Nanobody mutations against a Bacteroidota antibiotic biosynthesis monooxygenase

The target is an antibiotic biosynthesis monooxygenase from Bacteroidota: MKKLTIVAKLKAQKGKESETRKALEALIPITLKEEGCLEYRLHVNTDNEGEFMFYENWTSHDLWQKHMNNTHLQDFVAKMDQFVDGDIDLSTWFEG

The starting nanobody, numbered sequentially rather than by an antibody scheme: EVQLVESGGGLVQAGGSLRLSCVASGITFSKTRMAWYRQPPGNERDWVATIWNDLAFAADSVKGRFTVSRDNAKNTLYLQMNSLEPEDTATYYCWDSKHKIWGQGTLVTVSS

In silico complex, binder last:
């Protein structure tokens, strides 16, 4: 199995920056306890406090997909159109 | 101009199945986040299912019964609805998060 790196970038809707940050932060403690989660860190853009990025590392793609199907992710996905502006730019990477 | 057009709604008996389609024009929506919502009569729009980067998510109320999928070559999003119940009666809408647009809706009526 290859270690998987995830970069997920998103923007909050105007006026929803705090709500978005709270929703993203709530994912952190639960996700860090999941099997295969090596790293799960939220970043804020230095020029735009409403722009966020998750940097994640997982022991495998399969365990990351299991994470994406967990209840806390599904709850986030159910609500994210209410506070996230546009699309989430999600990419997957292997170490070169 | 981006347009989303839903189809496949209709009257169906409880326990039956329907497959909804949402055809996008003016864009290629391959790996974008797309969703189905529904609006029961006299109520607010509720999230039903999302497809995101080939991952599918569904609301608890429809999990196991409804499946979202897409065909990127046809620019078409699908919602397969099985084991329909009267509570599933609603207008179903397609949503494109990238362009922040809704389709016109397609009505599903489930009779007892």
């Amino acid at each position: 199995m290859k270690k998987l790196t995830i970069v997920a970038k998103l923007k909050a809707q105007k006026g929803k920056e705090s709500e978005t940050r709270k929703a993203l932060e709530a994912l952190i403690p639960i996700t860090l306890k999941e099997e295969g989660c090596l790293e799960y860190r939220l970043h804020v853009n230095t020029d735009n406090e409403g722009e966020f990025m998750f940097y994640e590392n997982w022991t495998s793609h399969d365990l990351w997909q299991k994470h994406m199907n967990n209840t806390h992710l599904q709850d986030f996905v159910a609500k994210m159109d209410q506070f996230v502006d546009g699309d989430i730019d999600l990419s997957t990477w292997f170490e070169g | 101009e981006v347009q989303l057009v839903e189809s496949g709604g209709g009257l169906v008996q409880a326990g039956g199945s329907l497959r909804l389609s949402c055809v996008a024009s003016g864009i290629t929506f391959s790996k974008t986040r797309m969703a189905w919502y529904r609006q029961p009569p006299g109520n607010e729009r509720d999230w039903v299912a999302t497809i995101w980067n080939d991952l599918a998510f569904a609301a608890d109320s429809v999990k196991g019964r409804f499946t979202v999928s897409r065909d990127n070559a046809k620019n078409t999003l699908y919602l397969q609805m099985n084991s329909l119940e009267p509570e599933d009666t609603a207008t179903y809408y397609c949503w494109d998060s990238k362009h922040k647009i809704w389709g016109q809706g397609t009505l599903v009526t489930v009779s007892s």

Every structure and every effect on binding here is a computational judgment from a model of the interface, not a measurement.

1. Is R33A deleterious to binding of the target? Prediction: yes, severely. In the starting design, Arg33 of the binder's CDR1 packs against target Met80, forms a salt bridge with Asp81 and hydrogen-bonds to the backbone of Gly86. Alanine has neither the reach nor the charge for these interactions, which probably explains why the variant cannot be placed reliably on the target. The starting design remains the current lead.

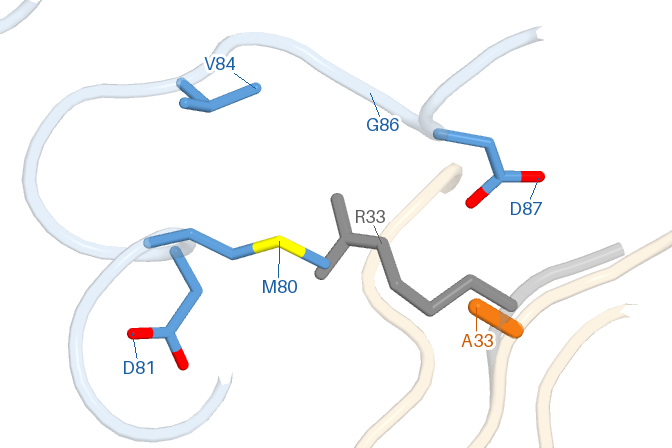
R33A beside Met80, Asp81 and Gly86, with the old side chain gray, the new one orange and target residues blue. Throughout, dashed lines are the polar contacts of just the one model drawn; some don't hold up in repeat predictions, and the text doesn't count them.

2. Does binding rise after S97D? Prediction: no, it falls steeply. Ser97 in the binder's CDR3 only grazes target Asp81, Gly86 and Asp87, yet with aspartate there no convincing complex emerges. A new negative charge between two target carboxylates would plausibly be repelled. Serine stays.

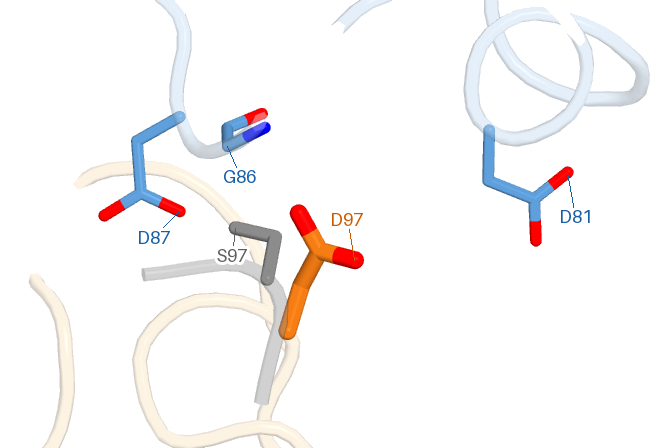
S97D with target Asp81, Gly86 and Asp87.

3. Would the S97Y variant hurt the binder's grip on the target? Prediction: yes, it would weaken it greatly. Tyrosine brings no charge to the binder's light contact with target Asp81, Gly86 and Asp87, but the binding geometry again becomes uncertain. Its ring may be too large for the space serine occupies, and the mutation is dropped.

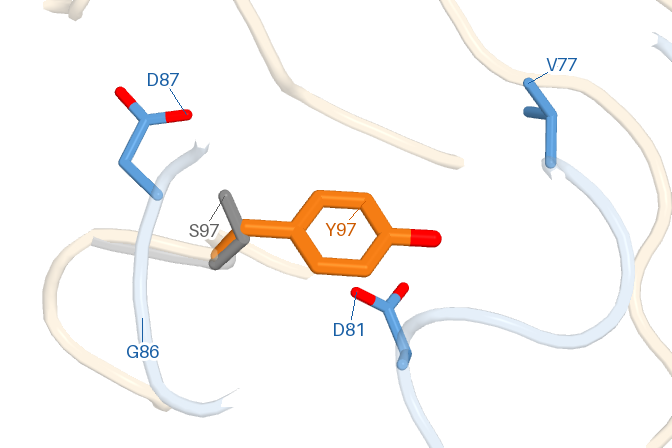
S97Y laid onto the earlier design's pose, near target Val77, Asp81, Gly86 and Asp87.

4. Is R33M likely to make the binder stickier toward the target? Prediction: no, far less sticky, with no dependable bound arrangement. Methionine is long and flexible enough that it might pack against target Met80, but it cannot replace arginine's bonds to Asp81 and Gly86. Length alone appears insufficient, so the binder keeps Arg33.

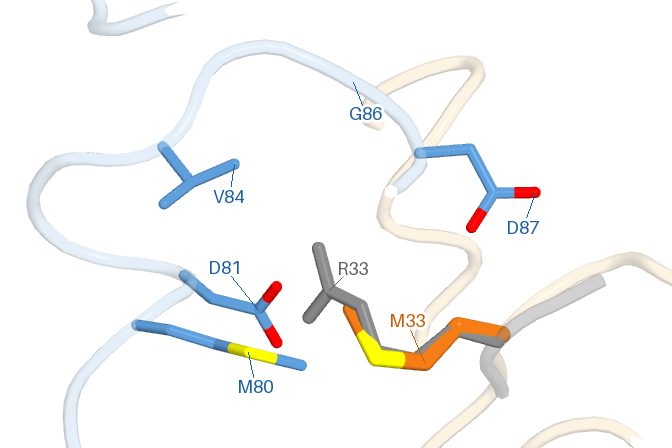
R33M superimposed on the earlier design's pose, beside target Met80, Asp81 and Gly86.

5. How does A58Y rate as a modification to binding? Prediction: beneficial, most likely. Ala58 in the binder's CDR2 just brushes target Gln74, and the tyrosine makes no lasting target contact. Elsewhere, binder Tyr37 gains packing against target Asp81, while binder Leu55 loses its packing against target Trp64. These shifts do not clearly explain the gain. The variant becomes the current lead.

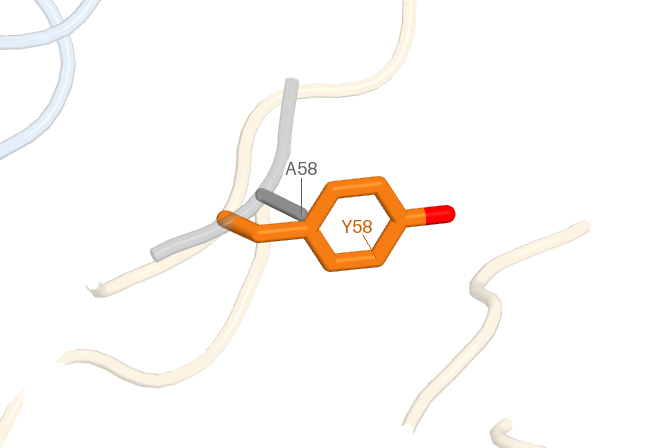
A58Y, with no target residue close enough to be drawn.

6. Is R33S deleterious to binding? Prediction: yes, it falls far below the current lead. Serine can form hydrogen bonds, but it is uncharged and probably too short to reach target Asp81 and Gly86 as binder Arg33 does. No trustworthy complex is found, and the mutation is set aside.

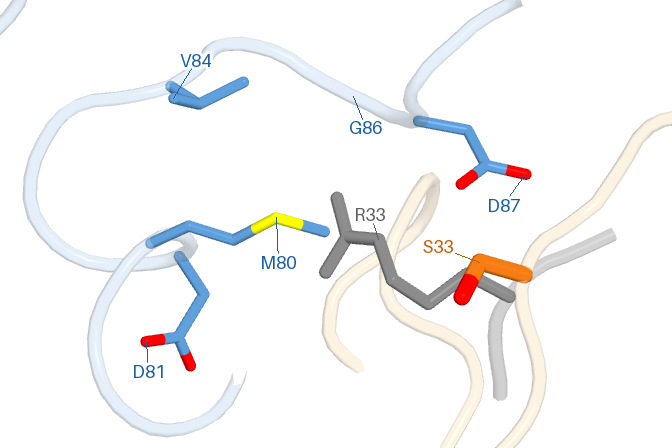
R33S with target Met80, Asp81 and Gly86.

7. Does binding rise after R33I? Prediction: no, it drops sharply, and the binder's placement is unresolved. Isoleucine offers a branched hydrocarbon surface that could suit target Met80, but it has nothing for the Asp81 carboxylate or the Gly86 backbone. Losing those polar partners is the likely cost. The current lead stands.

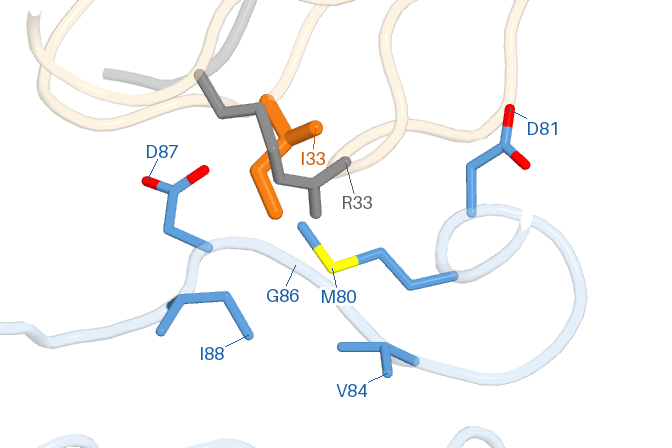
R33I with target Met80, Asp81, Gly86 and Ile88.

8. Would the F57Y variant hurt the binder's grip? Prediction: no, it would improve it. Phe57 in the binder's CDR2 rests against target Met68, Gln74 and Val77. Tyrosine keeps the packing on Gln74 and Val77 and now hydrogen-bonds to the backbone of Met68. Binder Trp52 loses packing against target Met80 and Leu90, but the added hydroxyl seems to be worth more. F57Y joins A58Y in the current lead.

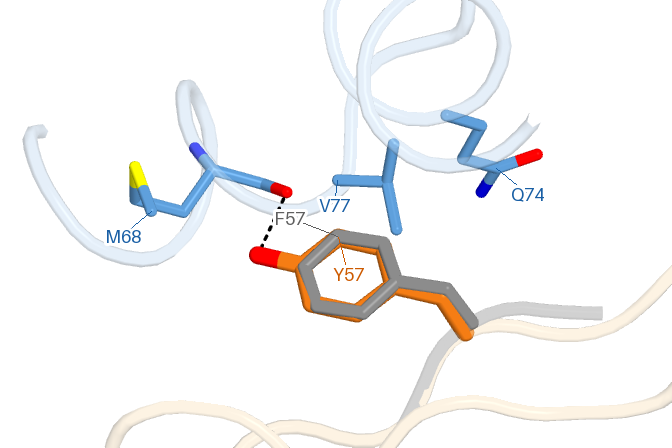
F57Y with target Met68, Gln74 and Val77.

9. Is R33F likely to make the binder stickier? Prediction: no, much less sticky. An aromatic ring supplies bulk, yet it cannot reproduce arginine's salt bridge to target Asp81 or its hydrogen bond to Gly86, and no reliable binding mode appears. With small, polar and hydrophobic replacements all faring poorly, the site seems to need reach and positive charge together. Binder Arg33 is retained.

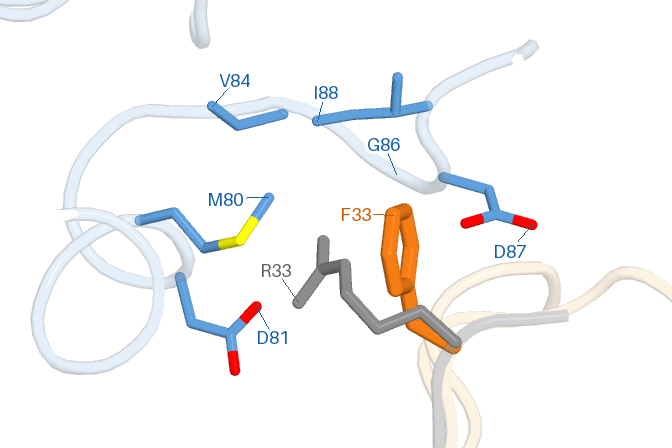
R33F laid onto the earlier design's pose, near target Met80, Asp81, Gly86 and Ile88.

10. How does L55F rate as a change to binding? Prediction: most likely beneficial. In the current lead, CDR2 residue Leu55 packs only against target Met68, whereas phenylalanine spans Trp64, Gln65 and Met68. The broader ring plausibly covers this helix face better. Binder Trp52 also regains target Leu90, and binder Tyr58 gains a backbone hydrogen bond to target Gln74. L55F is carried forward.

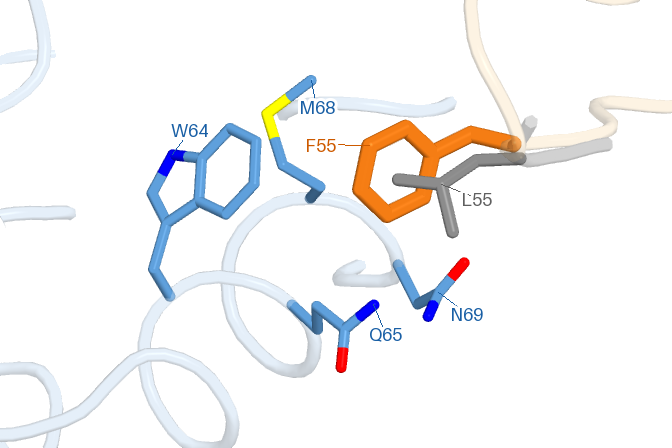
L55F with target Trp64, Gln65, Met68 and Asn69.

11. Is F29V deleterious to binding of the target? Prediction: no, it is neutral. Neither phenylalanine nor valine at this CDR1 position of the binder keeps up any contact with the target, so the smaller side chain presumably takes nothing from the interface. The current lead keeps Phe29.

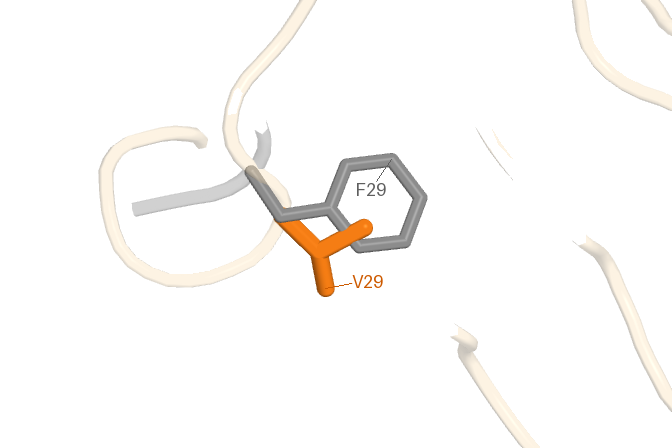
F29V, with no target residue near enough to show.

12. Does binding rise after F55S/K100Y? Prediction: no, it falls a long way, leaving no credible bound structure. Serine removes the binder ring that covers target Trp64, Gln65 and Met68. Tyrosine removes the charge with which Lys100, in the binder's CDR3, pairs with target Asp85. Either loss could matter, and the joint change cannot tell us which dominates. Neither mutation is kept.

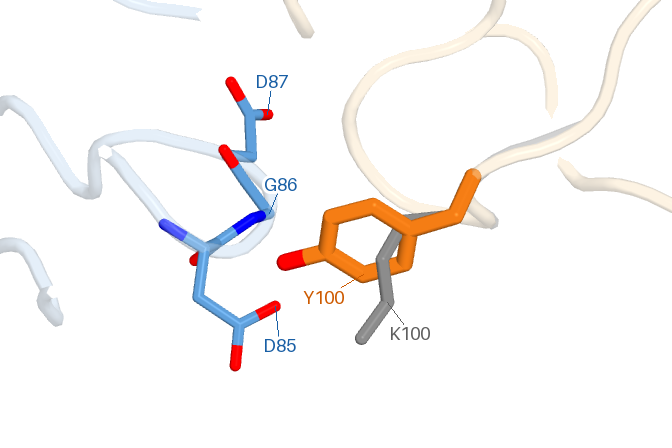
K100Y superimposed on the earlier design's pose, beside target Asp85, Gly86 and Asp87.

13. Would the K31M variant hurt the binder's grip? Prediction: no, binding should hold steady. Lys31 in the binder's CDR1 only skims target Asp87, and methionine does the same. This lysine forms no salt bridge despite the nearby acid, which may be why its charge is dispensable. The current lead is unchanged.

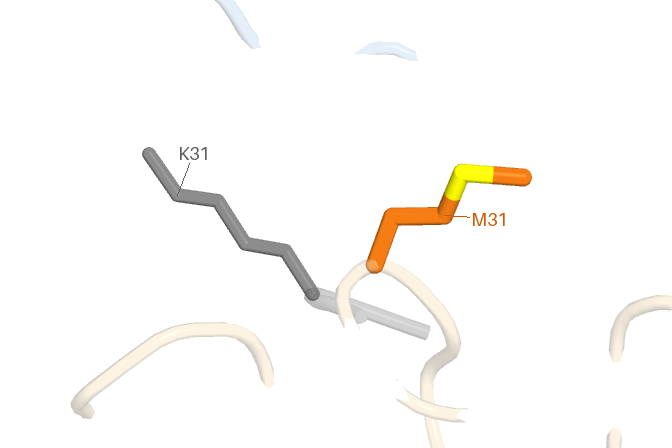
K31M, with no target residue within drawing range.

14. Is S97A likely to make the binder stickier? Prediction: no, likely unchanged. Alanine, like the binder's serine, sits at the edge of contact with target Gly86 and Asp87. Set beside the aspartate and tyrosine variants, this suggests that being small and uncharged matters more here than carrying a hydroxyl. Ser97 stays in the current lead.

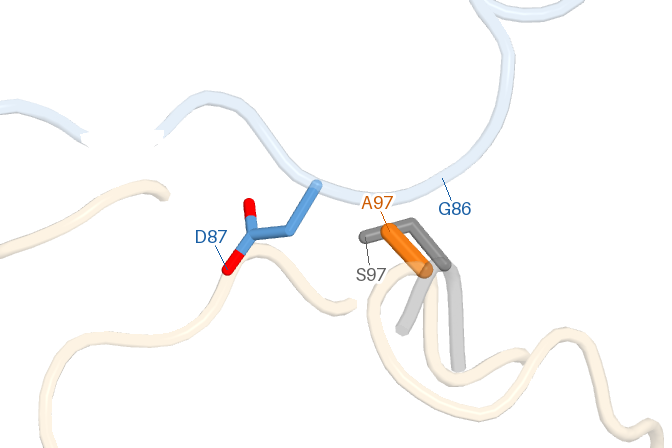
S97A with target Gly86 and Asp87.

15. How does D54E/A56L rate as a modification to binding? Prediction: beneficial, most likely. Neither Asp54 nor Ala56 in the binder's CDR2 holds a steady target contact. Glutamate, one methylene longer than aspartate, reaches a hydrogen bond with target Gln65, while binder Leu56 still has no stable partner there. The new bond is a plausible explanation, but neither mutation is tested alone. Both enter the current lead.

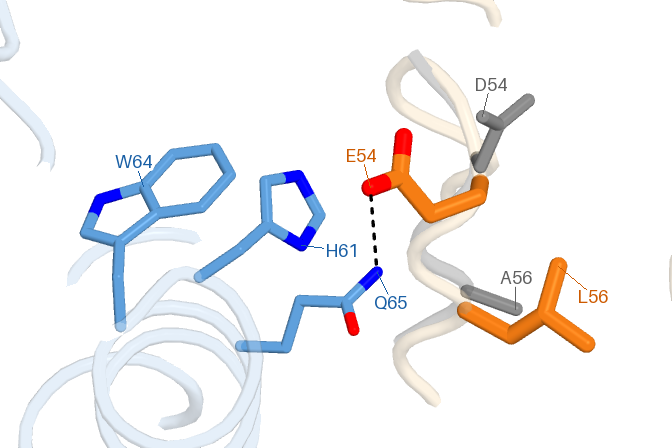
D54E/A56L with target His61, Trp64 and Gln65.

16. Is N53R/K100R deleterious to binding? Prediction: no, it is neutral. Asn53 in the binder's CDR2 hardly meets target Leu90, whereas arginine packs against it and hydrogen-bonds to its backbone. Binder Arg100 preserves lysine's salt bridge to target Asp85 and packing on Gly86, and adds packing on Asp85. The contacts do not explain why these additions bring no net gain. The pair is not adopted.

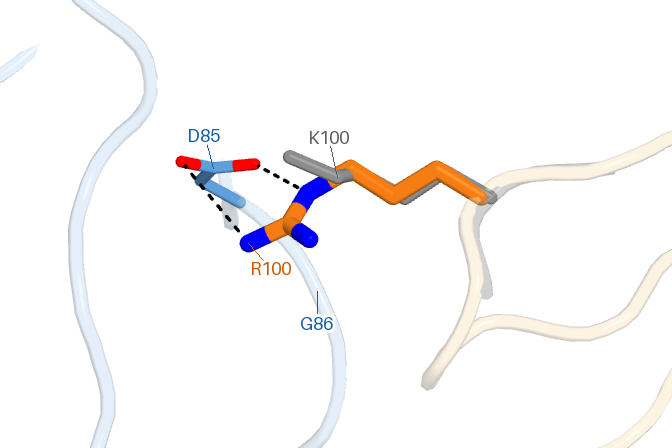
K100R with target Asp85 and Gly86.

17. Does binding rise after T32N/T50I? Prediction: no, it falls sharply. Binder position 32 in CDR1 grazes target Asp87 before and after, and position 50 in CDR2 still packs against target Val77. Binder Arg33 even gains a backbone hydrogen bond to target Asp87. The contacts do not account for the loss, and neither mutation can be singled out. Both threonines stay.

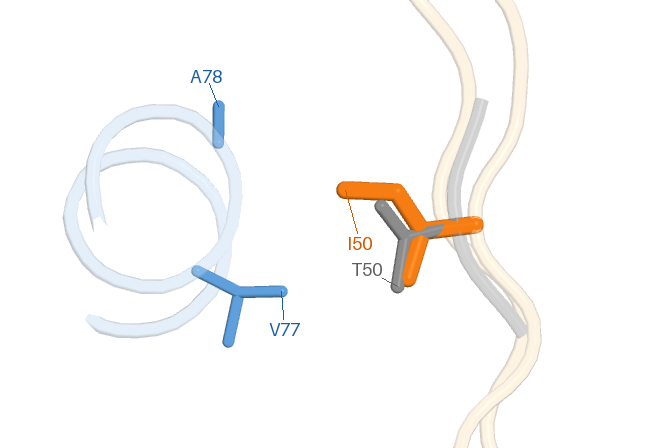
T50I with target Val77 and Ala78.

The best design overall is variant 15, which carries D54E/L55F/A56L/F57Y/A58Y and is predicted to bind far better than the start, with a confidently modelled interface: EVQLVESGGGLVQAGGSLRLSCVASGITFSKTRMAWYRQPPGNERDWVATIWNEFLYYADSVKGRFTVSRDNAKNTLYLQMNSLEPEDTATYYCWDSKHKIWGQGTLVTVSS

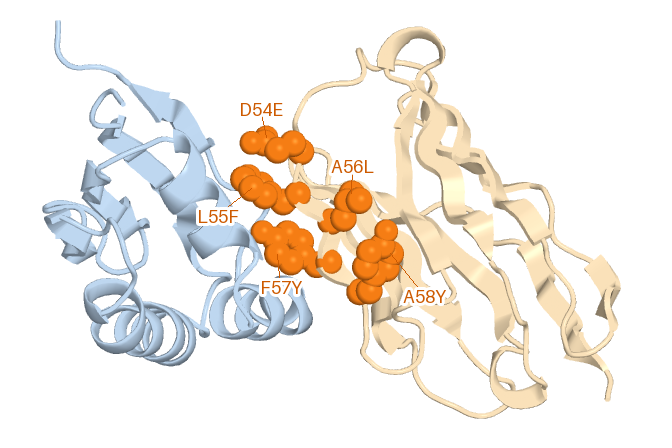
The whole final complex, with the target pale blue, the binder pale orange and side chains that differ from the start as orange spheres.

So what does this target want from a binder? Along its acidic stretch, the predictions favor well-placed positive charge. Binder Arg33 engages target Met80, Asp81 and Gly86, and binder Lys100 pairs with target Asp85, where arginine also appears acceptable. Binder Tyr37 and Trp95 hydrogen-bond to target Asp81. In the final model, target Asp87 takes a hydrogen bond from binder Ser97 and packs against binder Lys98.

On the target's helices, the predictions favor aromatic rings in CDR2: phenylalanine at 55 over target Trp64, Gln65 and Met68, and tyrosine at 57 to pack on Gln74 and Val77 while bonding to the Met68 backbone. Binder Trp47, Thr50 and Trp52 extend the packing around target Val77 and Ala78, with Trp52 reaching Ile88 and Leu90. Binder Tyr58 is favored for unclear reasons, and Glu54, which bonds to target Gln65, is favored as a pair with Leu56.

The predictions argue against uncharged replacements for binder Arg33, against an acidic or bulky residue at 97, and against the combinations F55S/K100Y and T32N/T50I.